# Reading a MEDS domain interface through minibinder variants

The target is a MEDS domain-containing protein from Planococcus: MNKGMLQLFKERQGVRVLYAYDEIQKYIEHVAAYAKHGIEAGDHIVLIENPRLSPKIYSELESQLTKEQMECIHFVKSFDFYFSNGNYHPPAIQAYFEKMLQPFIEERATYRAWVHVEWASGDFPMHLIEDFEKVLDVSVKNYQFPLICAYDDKLLEDPIRDMLLKKHPYILGEDDIIASDLYTTAES

The starting design is a 68-residue minibinder: MKLSDILSKEKIKQILIVMETFPPFSASEIEAIYNNLSIKESARIALKHLSRMLLTDEEIEKLEKVVQ

In silico complex, binder last:
């Protein structure tokens, strides 16, 4: 994670970053680096992740962090997050997410989030992904924290990719963060 | 062998919630999981796009062997 990226996250502005990954090992390295840097900066880390990758991420971080530092990671299973209402309902997911943030807000603690965005079928309706991104944008605007939304690039069809590029001001590349040329503000 | 011999009751309930939420699964596919039908068909259905969010690597491996 480069110095420009570190400064962006340190300012704790409402920063939404899109990450379209194509290799699992690089994914693990990036989420581990994000968590480590956040913890070293004094932040709590909210991690939304599936049961295949969460043990691998923890293993990577345990090699680099103390036991006390690892306690700053607040893991939520993808199913519990996305189906918190018993169905896929973005406003309910937003409420669940913001409820998780309340202890940090009440204690005036700082935090950042990594959300692995996944769906159950290859034909997942684009409007549901779009609605989900809208509610996350609202949460970031209201509570002003860094958020990475990670997607498996192999599953992104062009219409979904274009929509995501228009919704995120920044993209996480292999070794840097760049501004999205397609980004539109919520007002546009 | 039944799907319930590979996956916990809790996991099967989670699969059914996902399938009922996302209409690309047919009623017959949902019924196959719900009624714990033949292991090969149930395993194929469970592997159809559900693995990313719900299943561990171990569960996927077991199901893949059955479909084989």
């Amino acid at each position: 994670m480069n110095k420009g990226m570190l400064q962006l996250f340190k300012e704790r502005q409402g920063v939404r970053v899109l990450y379209a990954y194509d290799e699992i090992q690089k994914y693990i390295e990036h989420v581990a680096a994000y968590a480590k840097h956040g913890i070293e900066a004094g932040d709590h880390i909210v991690l939304i992740e599936n049961p295949r990758l969460s043990p691998k991420i923890y293993s990577e971080l345990e090699s680099q962090l103390t036991k006390e530092q690892m306690e700053c990671i607040h893991f939520v299973k993808s199913f519990d997050f996305y189906f918190s209402n018993g169905n896929y309902h973005p406003p309910a997911i937003q409420a669940y997410f913001e409820k998780m943030l309340q202890p940090f807000i009440e204690e005036r603690a700082t935090y950042r989030a990594w959300v692995h965005v996944e769906w159950a079928s290859g034909d997942f309706p684009m409007h549901l992904i779009e609605d989900f991104e809208k509610v996350l944008d609202v949460s970031v605007k209201n509570y002003q924290f860094p958020l990475i939304c990670a997607y498996d690039d192999k599953l992104l069809e062009d219409p979904i990719r274009d929509m995501l590029l228009k919704k995120h001001p920044y993209i996480l590349g292999e070794d840097d963060i760049i501004a999205s040329d397609l980004y539109t503000t919520a007002e546009s | 062998m039944k799907l319930s011999d590979i996956l916990s009751k809790e996991k099967i309930k989670q699969i059914l919630i996902v399938m009922e939420t996302f209409p690309p699964f047919s009623a017959s596919e949902i019924e196959a999981i719900y009624n714990n039908l033949s292991i090969k068909e149930s395993a194929r259905i469970a592997l159809k796009h559900l693995s990313r969010m719900l299943l561990t690597d171990e569960e996927i491996e077991k199901l893949e062997k059955v479909v084989q």

The target site combines a helix bearing Phe79, Tyr82 and Phe83 with loops around Asn50 to Arg52, Tyr88, and Glu118 to Pro125. The binder faces it with helices 1 and 3, the loop after helix 1, and part of helix 4.

However plausible they look, the structures and binding effects below are predictions, not measurements. Each trial modifies the best binder so far, called the reference, and is compared with it.

## Trial 1: p.Leu54Lys

With p.Leu54Lys, predicted binding weakens sharply. Leu54, in binder helix 3, rests against target Phe79, whereas the variant has no reliable binding pose. A charged amine is probably a poor partner for that aromatic ring.

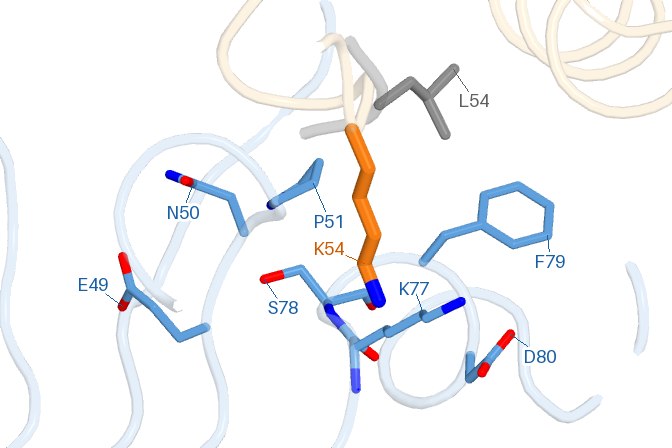
p.Leu54Lys overlaid on the reference pose, with the old side chain gray, the new one orange, and target residues including Pro51 and Phe79 blue. Dashes in these pictures mark polar contacts in a single prediction; the text goes by what most predictions agree on, which may be fewer bonds.

## Trial 2: p.His49Tyr

Introduced into the binder, p.His49Tyr leaves predicted affinity about the same. The helix 3 histidine lies against target Ser121, while tyrosine only grazes Ala120 and Ser121. Binder Met53 also loses target Trp119, so neither original contact appears essential.

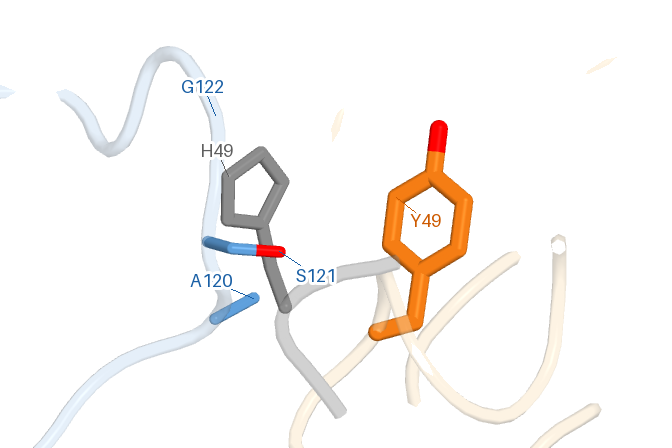
p.His49Tyr beside target Ala120, Ser121 and Gly122.

## Trial 3: p.Arg52Ala + p.Asp57Gln

The p.Arg52Ala + p.Asp57Gln variant is likely to bind about as well as the reference. In helix 3, binder residue 52 loses target Leu155 but keeps its backbone hydrogen bonds to target Asn50 and Arg52. In helix 4, binder residue 57 gives up its salt bridge to target Lys56. New contacts, including a backbone hydrogen bond from binder Leu55 to target Arg52, may compensate.

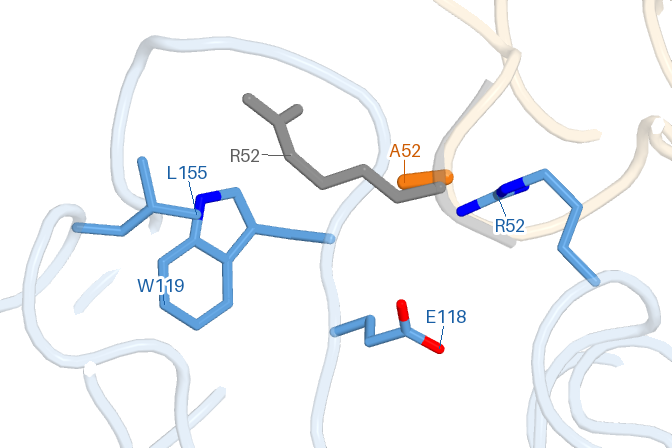
p.Arg52Ala with target Arg52, Glu118, Trp119 and Leu155.

## Trial 4: p.Gln14Met

With p.Gln14Met, modelled binding holds steady. Both side chains reach from helix 1 to target Phe79, suggesting that a flexible, uncharged chain serves here with or without a polar tip. The starting design remains the reference.

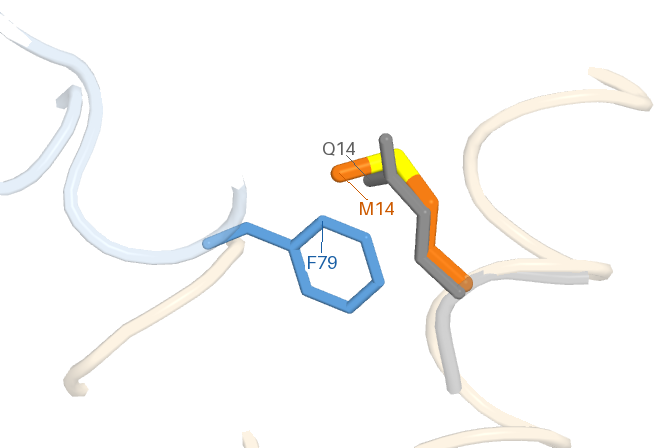
p.Gln14Met beside target Phe79.

## Trial 5: p.Phe22Met

Placed in the loop after helix 1, p.Phe22Met improves predicted affinity. Methionine keeps phenylalanine's contacts with target Phe83, Tyr88, Ala120 and Phe124 and adds Trp119, although binder Thr21 loses target Phe83. A pliable hydrophobic chain may fit among these rings more easily than another rigid ring. This variant becomes the reference.

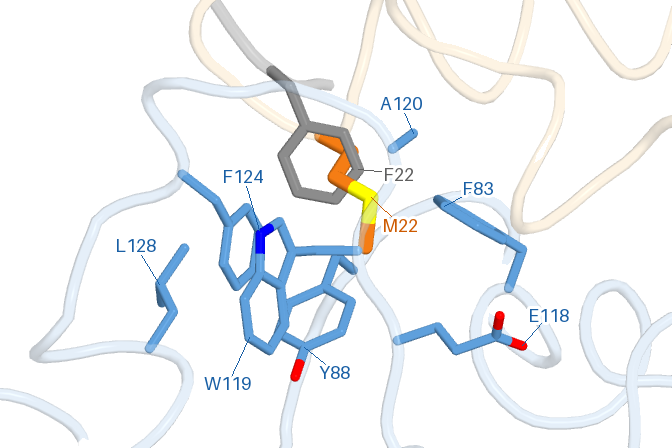
p.Phe22Met among target Phe83, Tyr88, Trp119 and Phe124.

## Trial 6: p.Lys11Arg + p.Phe25Lys

The p.Lys11Arg + p.Phe25Lys variant is expected to bind far less avidly than the reference. Binder Lys11, in helix 1, has no consistent target partner, while loop residue Phe25 leans on target Ala120. The variant cannot be placed with confidence. Losing the ring is the likelier cause, but the substitutions are not tested separately.

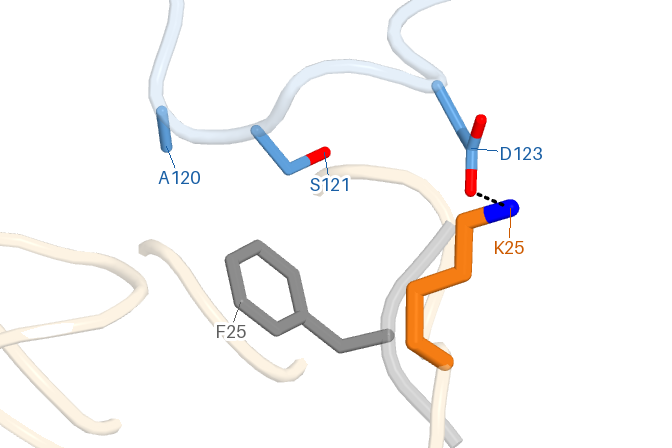
p.Phe25Lys near target Ala120, Ser121 and Asp123.

## Trial 7: p.Phe25His + p.Leu55Gln

With p.Phe25His + p.Leu55Gln, computed binding falls steeply. Polar groups replace the ring against target Ala120 and a loop leucine that brushes target Pro51 and Arg52, and no dependable complex emerges. This again hints that binder position 25 prefers a hydrophobic residue, though Gln55 may contribute.

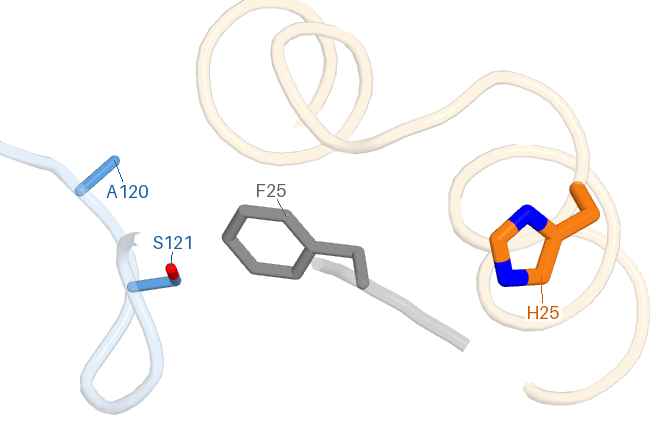
p.Phe25His overlaid on the reference pose near target Ala120 and Ser121.

## Trial 8: p.Ile60Leu

Introduced into helix 4, p.Ile60Leu conserves predicted affinity. Both isomers lie against target Arg52, which seems indifferent to where they branch. The reference keeps isoleucine.

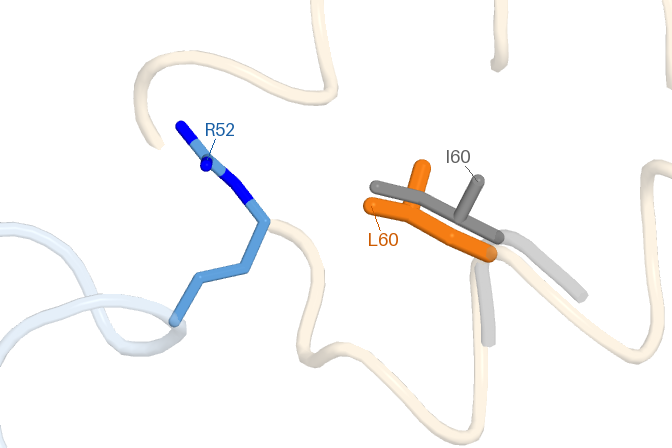
p.Ile60Leu beside target Arg52.

## Trial 9: p.Gln14Phe + p.Met22Leu

The p.Gln14Phe + p.Met22Leu variant is predicted to bind much less avidly than the reference. Binder Gln14 meets target Phe79 and binder Met22 nestles in the aromatic cluster, but their replacements yield no convincing pose. A bulky ring might crowd the first site, or a branched leucine might fit the second poorly.

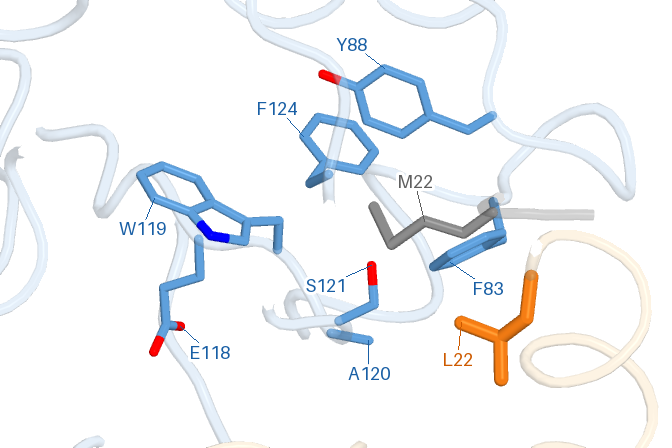
p.Met22Leu overlaid on the reference pose among target Phe83, Tyr88, Trp119 and Phe124.

## Trial 10: p.Met53Lys

With p.Met53Lys, predicted binding weakens greatly. Met53 extends from binder helix 3 to target Tyr82, Phe83 and Trp119, and with lysine the binder's placement becomes uncertain. Lysine is similarly long and flexible, so the likely problem is the cost of burying its charge.

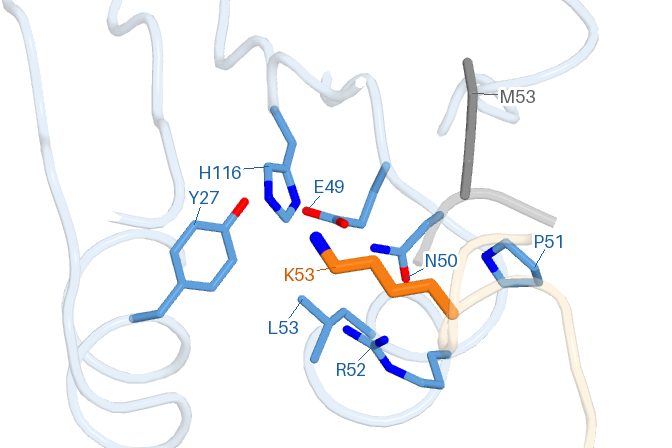
p.Met53Lys overlaid on the reference pose, with target residues including Asn50, Pro51 and Arg52.

## Trial 11: p.Leu55Trp

Placed in the loop after helix 3, p.Leu55Trp compromises modelled affinity. Leucine only skims target Pro51 and Arg52. Tryptophan makes a hydrogen bond between its backbone and that of target Arg52, but binder Ile60 loses its packing against that arginine. Accommodating the large indole may cost more than the bond returns.

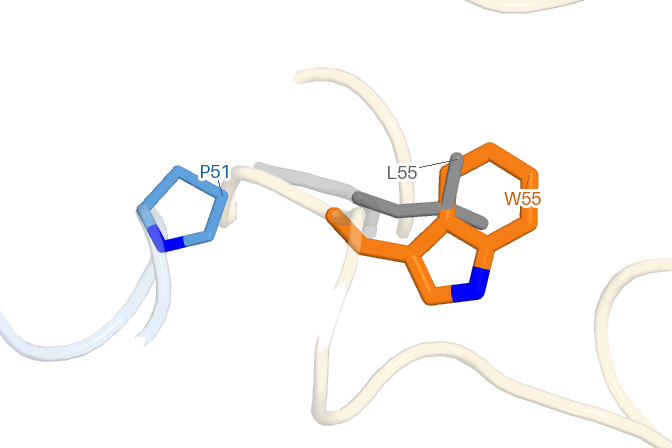
p.Leu55Trp beside target Pro51.

## Trial 12: p.Val18Tyr + p.Pro23Ile

The p.Val18Tyr + p.Pro23Ile variant is expected to bind far more weakly than the reference. Binder Val18, in helix 1, sits against target Phe79 and Phe83, while binder loop residue Pro23 lightly touches the target around Phe124 and Pro125. The variant finds no trustworthy pose. Tyrosine may be too large, losing proline may reshape the loop, or both.

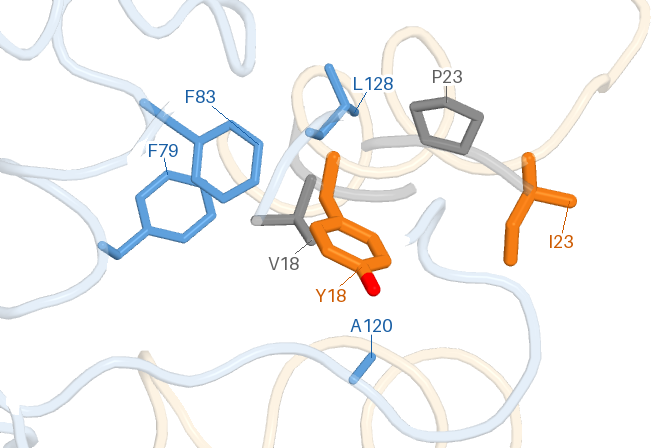
p.Val18Tyr + p.Pro23Ile with target Phe79, Phe83, Ala120 and Leu128.

## Trial 13: p.Met53Gly

With p.Met53Gly, computed binding drops sharply. Glycine offers no side chain to target Tyr82, Phe83 and Trp119, and the complex is no longer well defined. The substitution probably leaves a hydrophobic space empty and may also loosen helix 3.

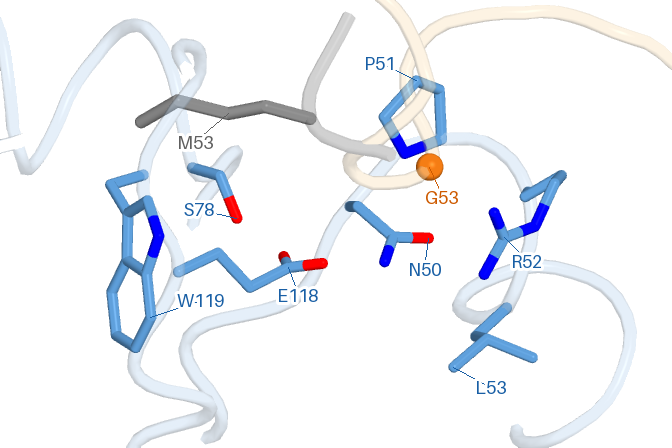
p.Met53Gly overlaid on the reference pose, with target residues including Ser78, Glu118 and Trp119.

## Trial 14: p.Pro24Gly

Introduced into the loop after helix 1, p.Pro24Gly greatly improves predicted affinity. Proline presses on target Asp123, whereas glycine merely grazes Gly122 and Asp123. Elsewhere, binder Val18 and Met53 gain target Ala120, and Met53 also reaches target Ser78. Binder Met22 loses target Ala120, and both methionines lose target Trp119.

Glycine permits backbone angles that proline forbids, so a freer loop may let the surrounding interface settle more comfortably. The substitution joins Met22 in the reference.

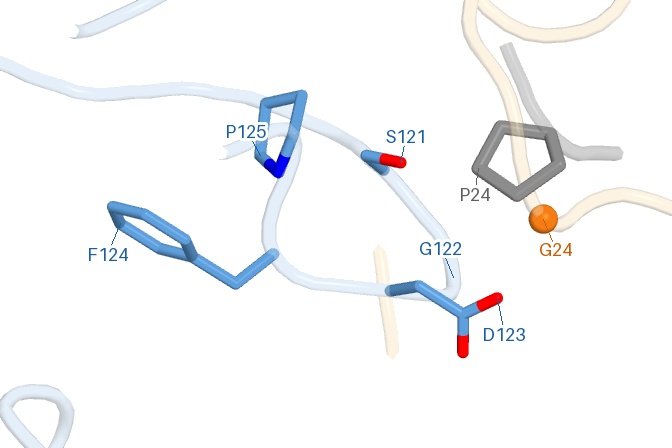
p.Pro24Gly beside the target stretch from Ser121 to Pro125.

## Trial 15: p.Gln14Arg

The p.Gln14Arg variant is predicted to bind less avidly than the reference. Arginine still reaches target Phe79 from helix 1, but binder Ser51 loses its backbone hydrogen bond to target Arg52, and binder Arg52 leaves target Leu155. The longer, charged chain may shift how the binder sits.

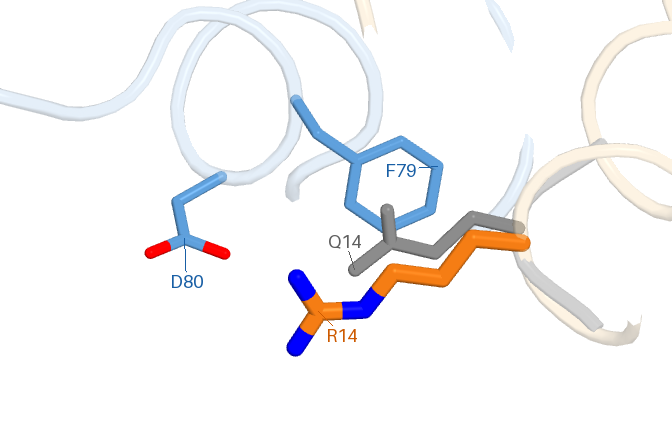
p.Gln14Arg near target Phe79 and Asp80.

## Trial 16: p.Tyr34Arg + p.Leu50Phe

With p.Tyr34Arg + p.Leu50Phe, modelled binding improves. Binder position 34, in helix 2, has no lasting target contact before or after. In helix 3, Phe50 keeps leucine's contact with target Ala120. Binder Val18 and Met53 lose that alanine, and Met53 regains target Trp119. The ring may cover this patch better, though an indirect effect of Arg34 cannot be excluded. Both substitutions are carried forward.

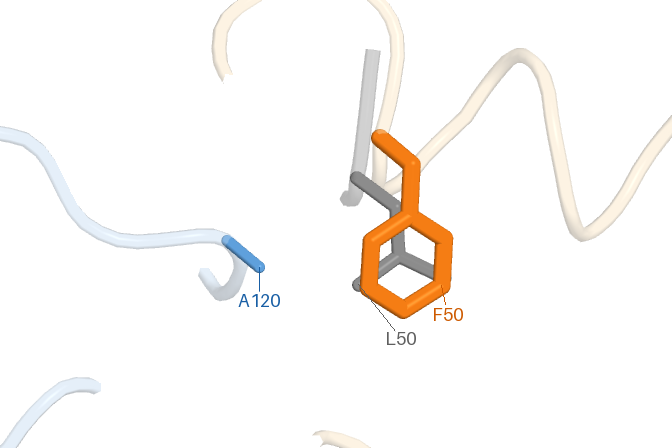
p.Leu50Phe beside target Ala120.

## Trial 17: p.Met53Phe

Introduced into helix 3, p.Met53Phe leaves predicted affinity essentially unchanged. Phenylalanine retains target Ser78, Tyr82 and Phe83 and trades Trp119 for Glu118, while binder Arg52 gains a salt bridge to target Asp152. Hydrophobic bulk appears to matter more here than exact shape. The reference keeps methionine.

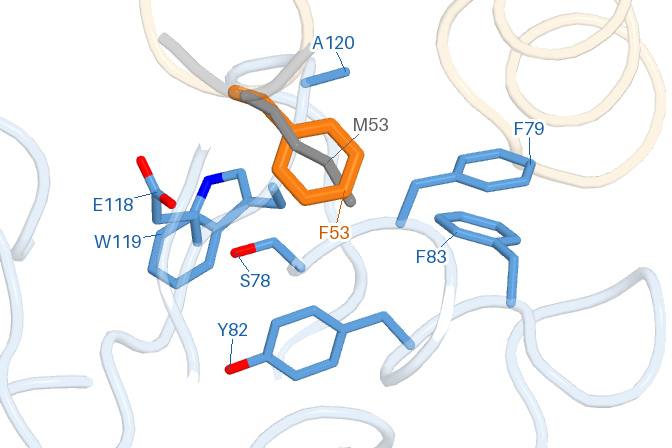
p.Met53Phe among target Ser78, Tyr82, Phe83, Glu118 and Trp119.

## What this target wants from a binder

The top-ranked design carries p.Phe22Met + p.Pro24Gly + p.Tyr34Arg + p.Leu50Phe. Its interface is modelled with confidence, and it is predicted to bind far better than the start.

Its sequence is: MKLSDILSKEKIKQILIVMETMPGFSASEIEAIRNNLSIKESARIALKHFSRMLLTDEEIEKLEKVVQ

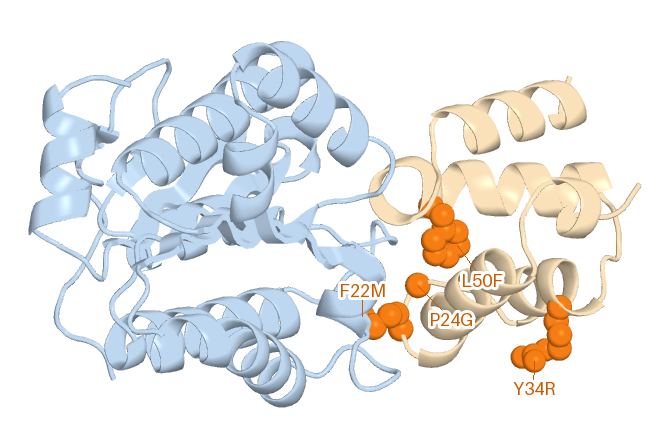
The final complex, with the target pale blue, the binder pale orange, and side chains that differ from the start as orange spheres.

The predictions favor well-fitted hydrophobic side chains against the target's aromatic surface. On the binder, that means Ile17, Val18 and Leu54 against target Phe79, a flexible methionine at 22 among target Phe83, Tyr88 and Phe124, and methionine or phenylalanine at 53 against target Tyr82 and Phe83. They strongly favor glycine over proline at binder position 24. Phenylalanines at 25 and 50 appear to suit target Ala120, though that evidence comes only from paired substitutions.

Binder positions 49, 52, 57 and 60 tolerate the alternatives tried, and 14 accepts glutamine or methionine. The predictions argue against positive charge at 14, 53 or 54, tryptophan at 55, and removing the side chain at 53.